The target is a bacterial DUF1653 domain-containing protein.

Target sequence: MIGGTYRHFKGNLYKVLAVAKHSETEARMVVYQKLYGEQDVWVRPYDMFLDMKETPEGFVKRFQLIQEI

Starting nanobody (VHH), numbered sequentially along the chain: QWQLVESGGGLVQAGGSLRLSCTASGFTFSKYILAWYRQTAGNEREWVALITDRGYIIYAKSVKGRFTISRDNAKNTVYLQMNSLKPEDTAVYYCATRDVDSDDDADQHWGQGTPVTVSS

The predicted pose of the binder on its target:
Amino acid sequence: MIGGTYRHFKGNLYKVLAVAKHSETEARMVVYQKLYGEQDVWVRPYDMFLDMKETPEGFVKRFQLIQEI
Amino acid sequence: QWQLVESGGGLVQAGGSLRLSCTASGFTFSKYILAWYRQTAGNEREWVALITDRGYIIYAKSVKGRFTISRDNAKNTVYLQMNSLKPEDTAVYYCATRDVDSDDDADQHWGQGTPVTVSS
């Protein structure tokens, strides 16, 4: 996961930089960076990063691991 | 008014090569993520290759080492060089674009497709 390159099912590309713990809730948070545009850094709950999306073509991973380090 | 046109598809023998092109009009390609997808009858469109505006490139495992994506922003064109073609590469190939400033949930924009048939 950490250092991996992920494709979002809508066609965006990201790199996971870290998995952190939210200090108030203790929830695991995936820290990831856009590999496009301004290349800004975002955070998403761990379980939401790994979730499946229902599409007209079926269920797909929201973020698909394409390349490990 | 926004248009994507694929070209370069056709019939080729296994082991052969084709170069697909996709040319855009009505926008500047330099601010877009560009991708190729393919679709066989009765199946979902399958992602094949992607290149970002920052030059990051990734390939689906099934084509890595055989296919090369590139972009020429001056010509508003994205290419897919397909080498060592196999019968399982037979599909309609679509180019897709995505504005780097759009929301993650925004849909990609698609061309009409160019058919590729690889004979054994």
């Amino acid at each position: 996961m950490i250092g991996g390159t992920y494709r979002h099912f809508k066609g965006n590309l990201y790199k996971v930089l870290a998995v952190a713990k939210h200090s108030e809730t203790e929830a695991r948070m995936v820290v990831y960076q856009k590999l496009y545009g301004e290349q800004d850094v975002w955070v998403r709950p761990y379980d939401m990063f790994l979730d499946m999306k229902e599409t007209p073509e079926g269920f797909v991973k929201r973020f698909q691991l394409i390349q490990e380090i | 008014q926004w248009q994507l046109v694929e070209s370069g598809g056709g019939l080729v023998q296994a082991g052969g090569s084709l170069r697909l092109s996709c040319t855009a009009s009505g926008f500047t390609f330099s601010k877009y993520i560009l991708a190729w997808y393919r679709q066989t009858a009765g199946n979902e469109r399958e992602w094949v290759a992607l290149i970002t505006d920052r030059g990051y490139i990734i390939y689906a495992k099934s084509v890595k080492g055989r296919f090369t994506i590139s972009r020429d922003n001056a010509k508003n064109t994205v290419y897919l060089q397909m080498n060592s073609l196999k019968p399982e590469d037979t599909a309609v190939y679509y180019c897709a674009t995505r504005d780097v400033d759009s929301d993650d949930d925004a849909d990609q924009h698609w061309g009409q497709g160019t058919p590729v048939t690889v004979s054994s």

Nothing here is measured in a lab: the structures and the effect of every substitution are computed predictions.

The first design makes Q108M in the binder's CDR3 and is expected to be a much weaker binder than the start. Q108 rests against target K10, whereas with methionine no reliable binding pose emerges. Methionine offers similar length without the polar amide, which may suit the surroundings of a charged lysine poorly. The start remains the parent.

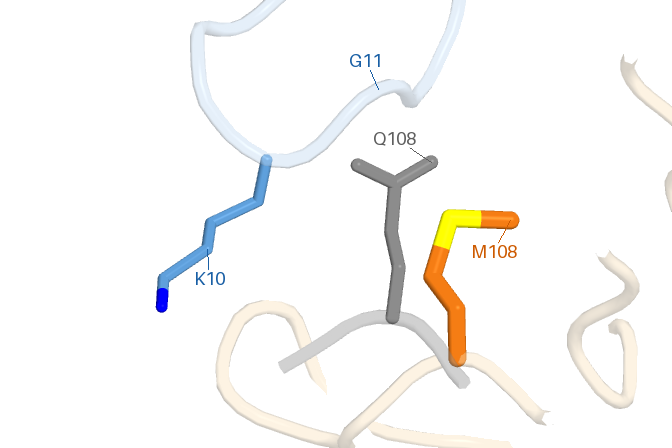
Binder Q108M beside target K10 and G11, with the old side chain in gray, the new one in orange and target residues in blue. In every panel, a dashed line is a polar contact in that particular model; only those that persist from model to model count as bonds in the text.

R54L+D104E changes CDR2 and CDR3 together, and the pair is expected to help. Binder L54 keeps the arginine's contacts with target Y36 and Q39 but gives up a hydrogen bond to the G37 backbone. Binder D104 hydrogen-bonds to target N12, Y14 and Y36. E104 keeps the Y14 bond, reaches N12 through its own backbone, packs against and hydrogen-bonds to H8, and forms a salt bridge with R44. Elsewhere, binder I33 loses contact with target N12.

Glutamate's extra methylene plausibly brings the negative charge within reach of that arginine, although neither substitution can be credited alone. Both carry forward in the new parent.

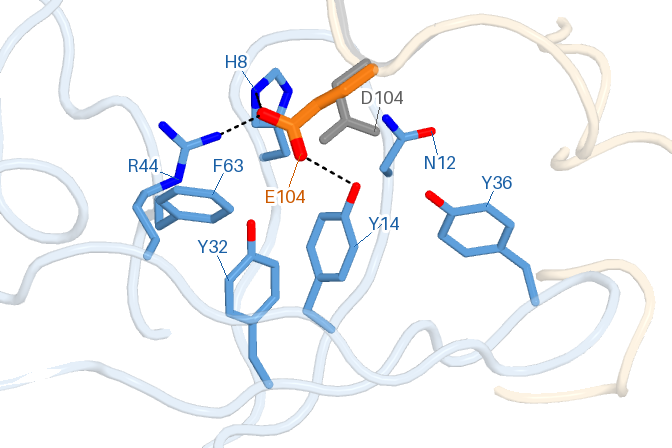
Binder D104E among target H8, N12, Y14, Y36 and R44.

I33Y, in CDR1, is predicted to be very damaging. The parent's isoleucine lies against target Y36, and the tyrosine variant cannot be placed on the target with confidence. An aromatic ring might seem a natural partner for another tyrosine, but there may be too little room for one here.

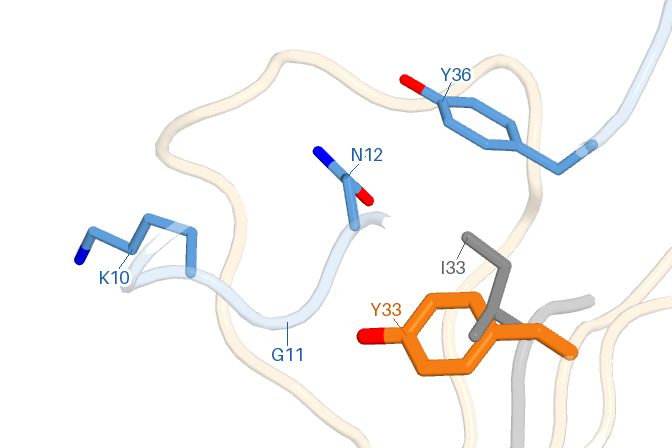
Binder I33Y with target K10, G11, N12 and Y36.

At the same position, I33N is expected to hurt badly. Asparagine puts a polar amide where isoleucine offers hydrocarbon to target Y36, and no dependable complex is predicted. Excess bulk cannot explain this one, so the two results together suggest a need for both modest size and nonpolar character. I33 stays.

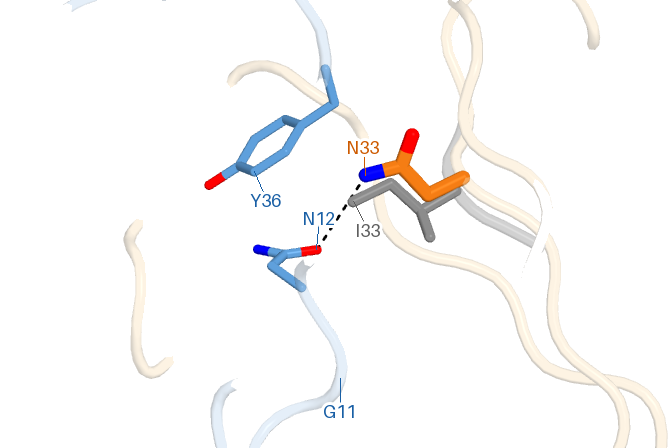
Binder I33N near target G11, N12 and Y36.

The design with I58R+E104A is expected to be a far weaker binder than the parent. In CDR2, I58 touches target R7, L13 and I66, while in CDR3, E104 engages target H8, N12, Y14 and R44. The variant has no convincing pose. Arginine would bring positive charge to a largely hydrophobic patch beside another arginine, and alanine removes the carboxylate that makes the salt bridge. Either change could be responsible.

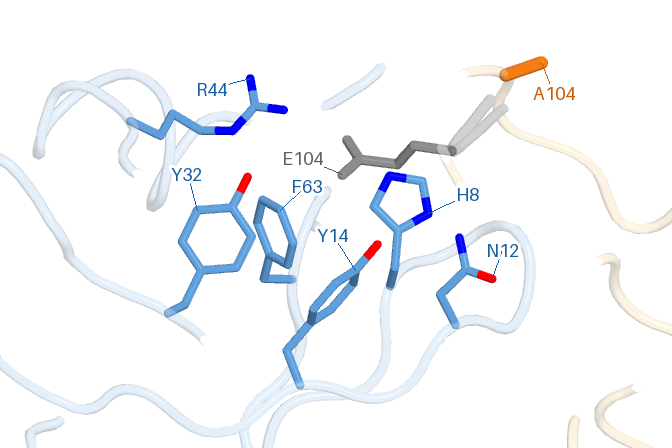
Binder E104A, laid onto the parent's pose, with target H8, N12, Y14 and R44.

L54N in CDR2 is predicted to be strongly damaging. Leucine sits against target Y36 and Q39, and with asparagine the binding geometry becomes uncertain. A short polar side chain probably covers the tyrosine less well and costs more to take out of water. The parent keeps its leucine.

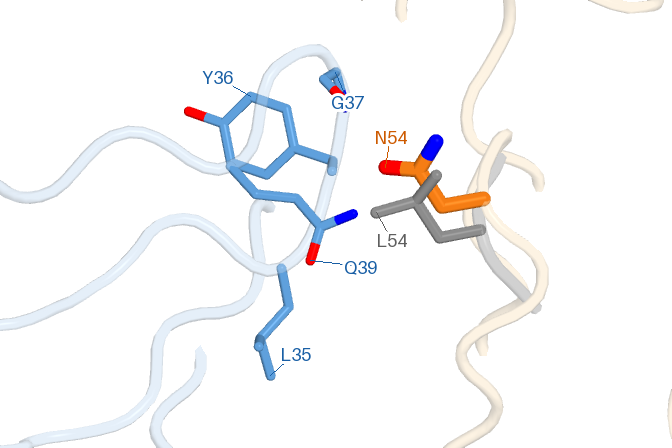
Binder L54N beside target L35, Y36, G37 and Q39.

Back in CDR3, Q108S is predicted to be advantageous. Where glutamine leans on target K10, serine only grazes it. The neighbours adjust too: binder I33 regains target N12, binder R98 shifts its packing from target N12 to G11, and binder E104 loses its hydrogen bonds to target H8 and N12.

These gains and losses give no obvious explanation. Taken with the methionine result, one reading is that a small polar residue leaves the loop room to settle around the lysine. The parent is now R54L+D104E+Q108S.

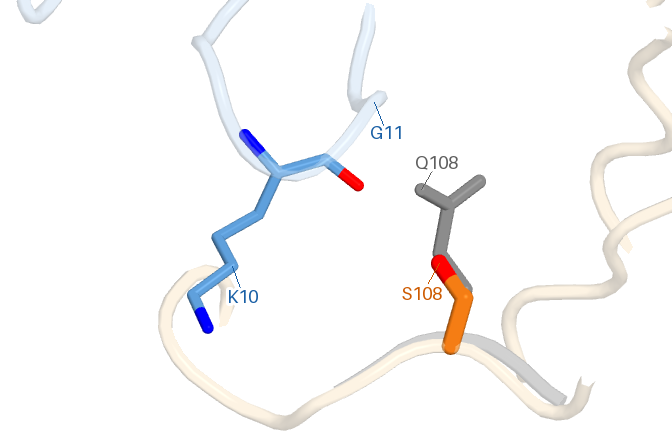
Binder Q108S next to target K10 and G11.

R98N, also in CDR3, is expected to hurt a great deal. Asparagine preserves the hydrogen bonds to target N12 and the K10 backbone, but loses arginine's packing against K10 and G11. Further along the loop, binder V100 leaves target G37, and binder E104 loses its contact with target H8 and its bond to Y14. New contacts from binder D103 to target H8 and from binder L54 to target L35 do not compensate. Arginine's long side chain seems to matter beyond its hydrogen bonds, perhaps by holding CDR3 in position.

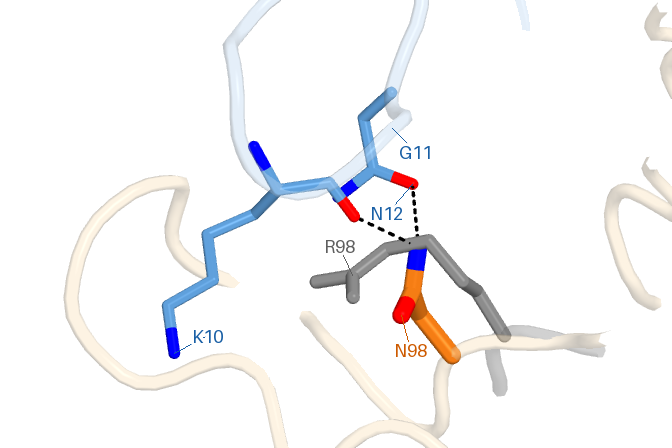
Binder R98N with target K10, G11 and N12.

With T52K in CDR2, the nanobody is expected to be a much weaker binder. Threonine nestles among target L13, L35 and Y36 and hydrogen-bonds to the L35 backbone, whereas the lysine variant finds no credible pose. A long, charged side chain is probably hard to accommodate in this close, mostly nonpolar site.

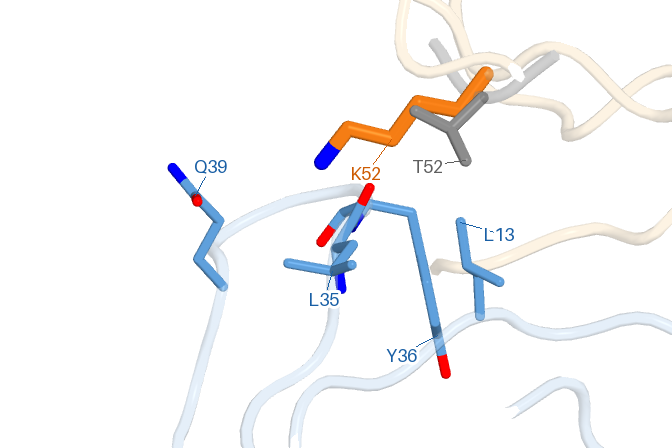
Binder T52K, overlaid on the parent's pose, with target L13, L35, Y36 and Q39.

L54I is predicted to be tolerated, with essentially no change from the parent. Isoleucine retains the contacts with target Y36 and Q39 and adds one with L35. Set beside the asparagine result, this suggests that either aliphatic isomer supplies the nonpolar surface needed, and it shows that an added contact need not improve a design. L54 is retained.

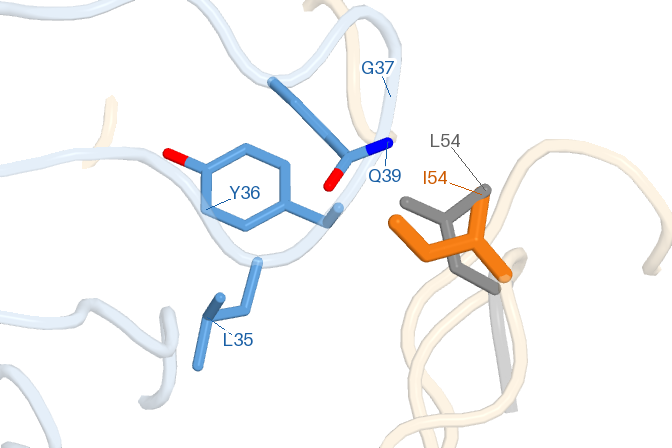
Binder L54I alongside target L35, Y36, G37 and Q39.

D53I+D107M, spanning CDR2 and CDR3, is predicted to be severely damaging. Binder D53 lies against target Y36 and hydrogen-bonds to the G37 backbone, and binder D107 forms a salt bridge with target K10. Hydrophobic side chains can make neither polar interaction, which may be why the complex is no longer predicted with confidence. How much each substitution contributes is unresolved.

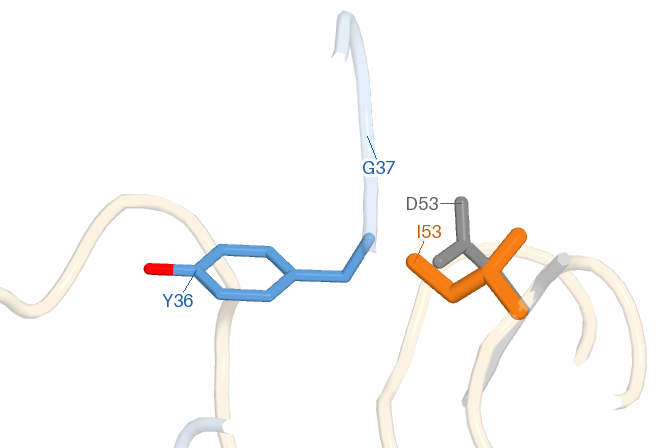
Binder D53I, placed on the parent's pose, beside target Y36 and G37.

Combining Y56V+R98N is expected to hurt greatly. In the parent, Y56 of CDR2 covers target L35 and binder R98 engages target K10, G11 and N12. The variant has no trustworthy placement. Since R98N is already very unfavorable alone, this design says little about valine at position 56.

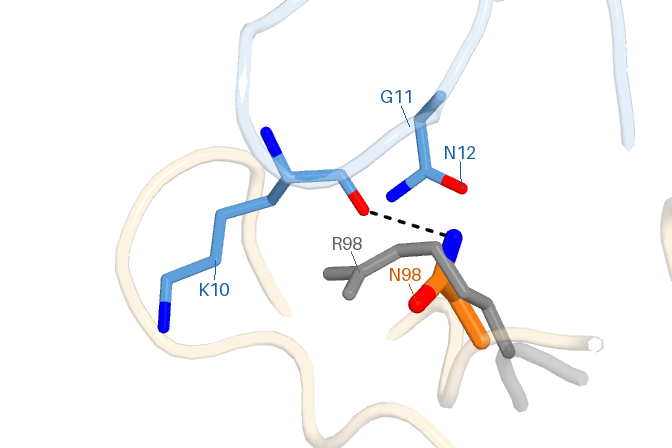
The R98N substitution of binder Y56V+R98N, near target K10, G11 and N12.

L50N+R98E gives a design expected to be a far weaker binder. L50, in CDR2, normally meets target L13, and binder R98 lies along target K10 to N12, but with both replaced no clear binding mode remains. Asparagine would weaken a hydrophobic contact. Glutamate might look attractive near a lysine, yet it cannot donate arginine's hydrogen bonds and adds charge to an already acidic CDR3. The two effects cannot be separated here.

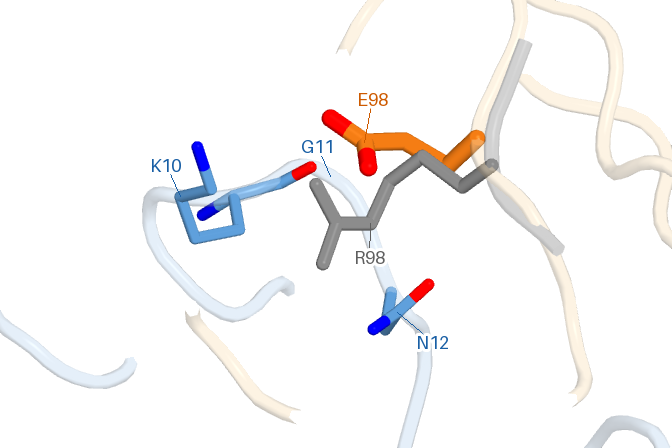
Binder R98E with target K10, G11 and N12.

L54R+A106D restores the starting residue in CDR2 and adds an aspartate to CDR3, a combination predicted to be highly damaging. Binder L54 contacts target Y36 and Q39, while binder A106 only brushes target K10. The variant's pose is unreliable. Arginine at 54 is compatible with the starting complex, which casts some suspicion on A106D and its many acidic neighbours, but that substitution is not tested alone.

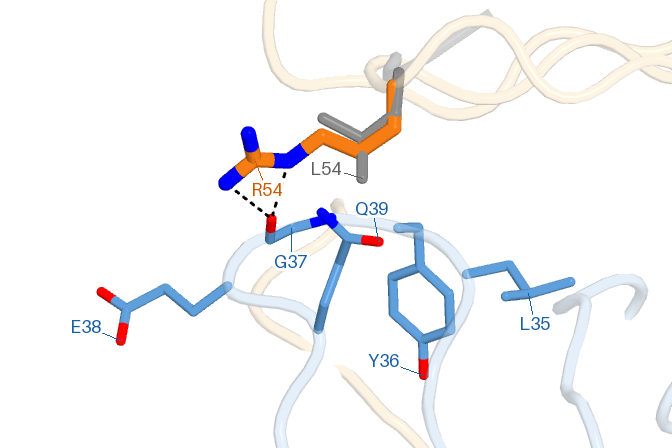
Binder L54R beside target L35, Y36, G37, E38 and Q39.

D105T in CDR3 is expected to hurt substantially. The aspartate makes only glancing contact with target H8, F9 and K10, yet threonine leaves the nanobody without a well-defined pose. The contacts do not explain this. A β-branched residue may disturb the loop's shape, or the lost charge may matter at a distance.

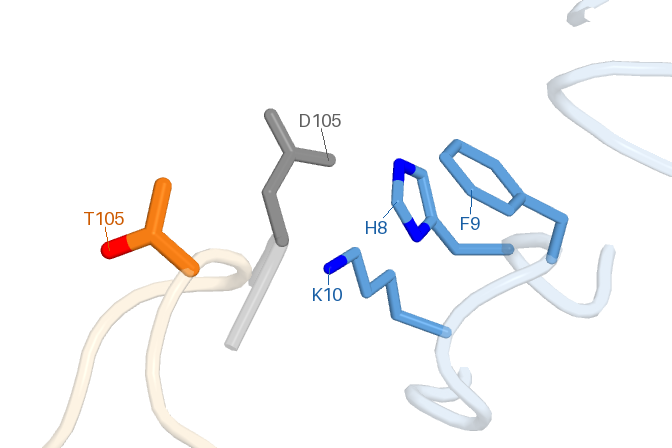
Binder D105T near target H8, F9 and K10.

The CDR2 pair L54I+Y56S is expected to make a much weaker binder. I54 again adds target L35 to leucine's contacts with Y36 and Q39. Binder Y56 packs against target L35, whereas S56 scarcely reaches L13 and L35, and a new contact between binder I58 and target Q67 does not make up the difference. Because L54I alone is neutral in this parent, Y56S is the likely cause, presumably through loss of the ring's broad surface against the leucine.

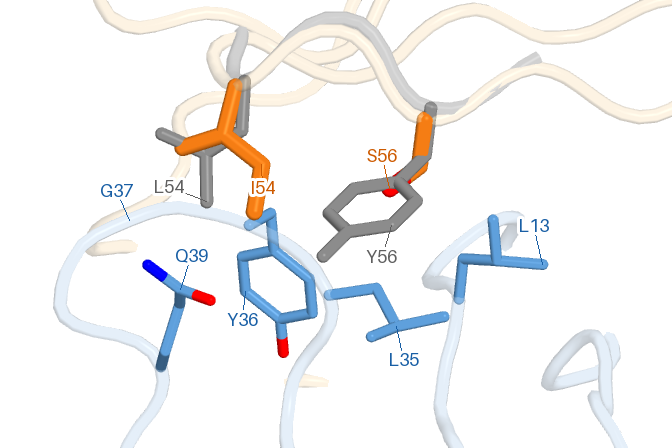
Binder L54I+Y56S with target L13, L35, Y36, G37 and Q39.

I58V, in CDR2, is expected to help. Isoleucine touches target R7, L13 and I66, and valine keeps L13 and I66 while letting go of R7. Being one carbon smaller, it may preserve the useful hydrophobic contact while easing crowding near that arginine, which binder Y37 and W47 also engage. V58 is carried into the new parent.

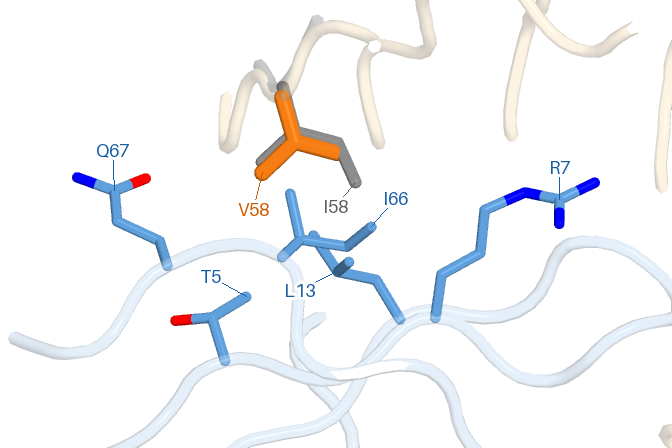
Binder I58V among target T5, R7, L13, I66 and Q67.

T52Y is predicted to be very damaging. The parent's threonine still fits against target L13, L35 and Y36 with its hydrogen bond to the L35 backbone, and tyrosine yields no reliable complex. Tyrosine also has a hydroxyl, but carries it much further from the main chain. Together with the lysine result, this points to a site with little room for a large side chain.

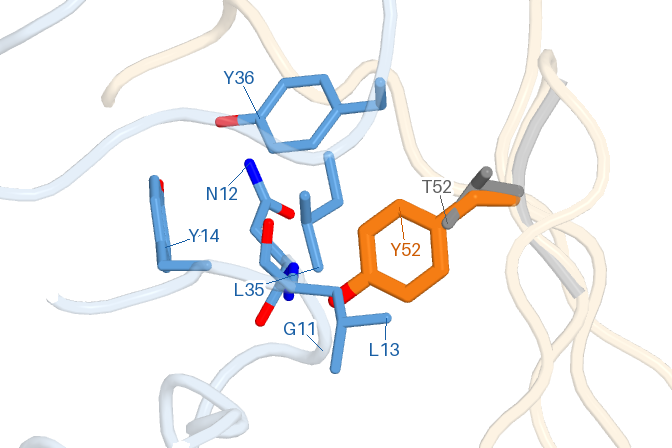
Binder T52Y, laid onto the parent's pose, with target N12, L13, Y14, L35 and Y36.

The best design overall is R54L+I58V+D104E+Q108S. It is expected to be a much stronger binder than the start, although its modelled interface is only moderately confident.

Final sequence: QWQLVESGGGLVQAGGSLRLSCTASGFTFSKYILAWYRQTAGNEREWVALITDLGYIVYAKSVKGRFTISRDNAKNTVYLQMNSLKPEDTAVYYCATRDVDSDEDADSHWGQGTPVTVSS

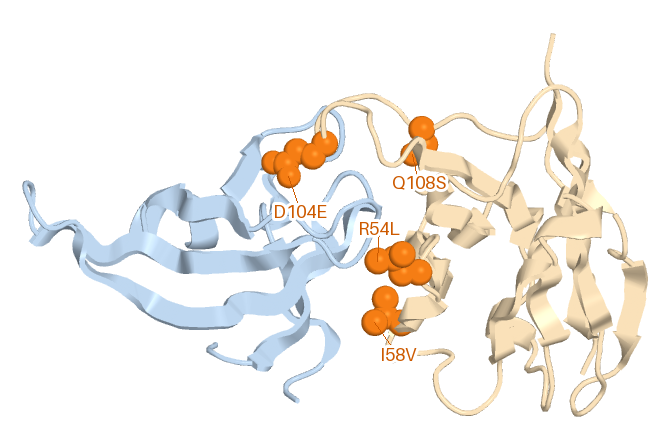
The whole final complex, with the target in pale blue, the binder in pale orange and side chains that differ from the start as orange spheres.

For this target, the predictions favor a binder that brings closely fitting, mostly nonpolar side chains to target L13, L35, Y36 and I66. On the binder that means isoleucine at 33, leucine or isoleucine at 54, a broad ring such as tyrosine at 56 and a compact valine at 58, supported by W47 and L50. Binder T52 and D53 add hydrogen bonds to the target backbone at L35 and G37, and framework Y37 bonds to target R7.

Along the target's polar surface, they favor charged CDR3 residues with enough reach: binder R98 lying across target K10 to N12, D107 paired with target K10, and E104 reaching target Y14 and R44. The evidence for positions 50, 53, 104 and 107 comes only from contacts and paired substitutions, so it is less direct. Position 108 does best with a small serine, and D105 is worth keeping despite its light contact.

The predictions argue against large side chains at binder positions 33 and 52, asparagine at 33 or 54, methionine at 108, and shortening Y56 or R98, even when the replacement at 98 preserves the hydrogen bonds.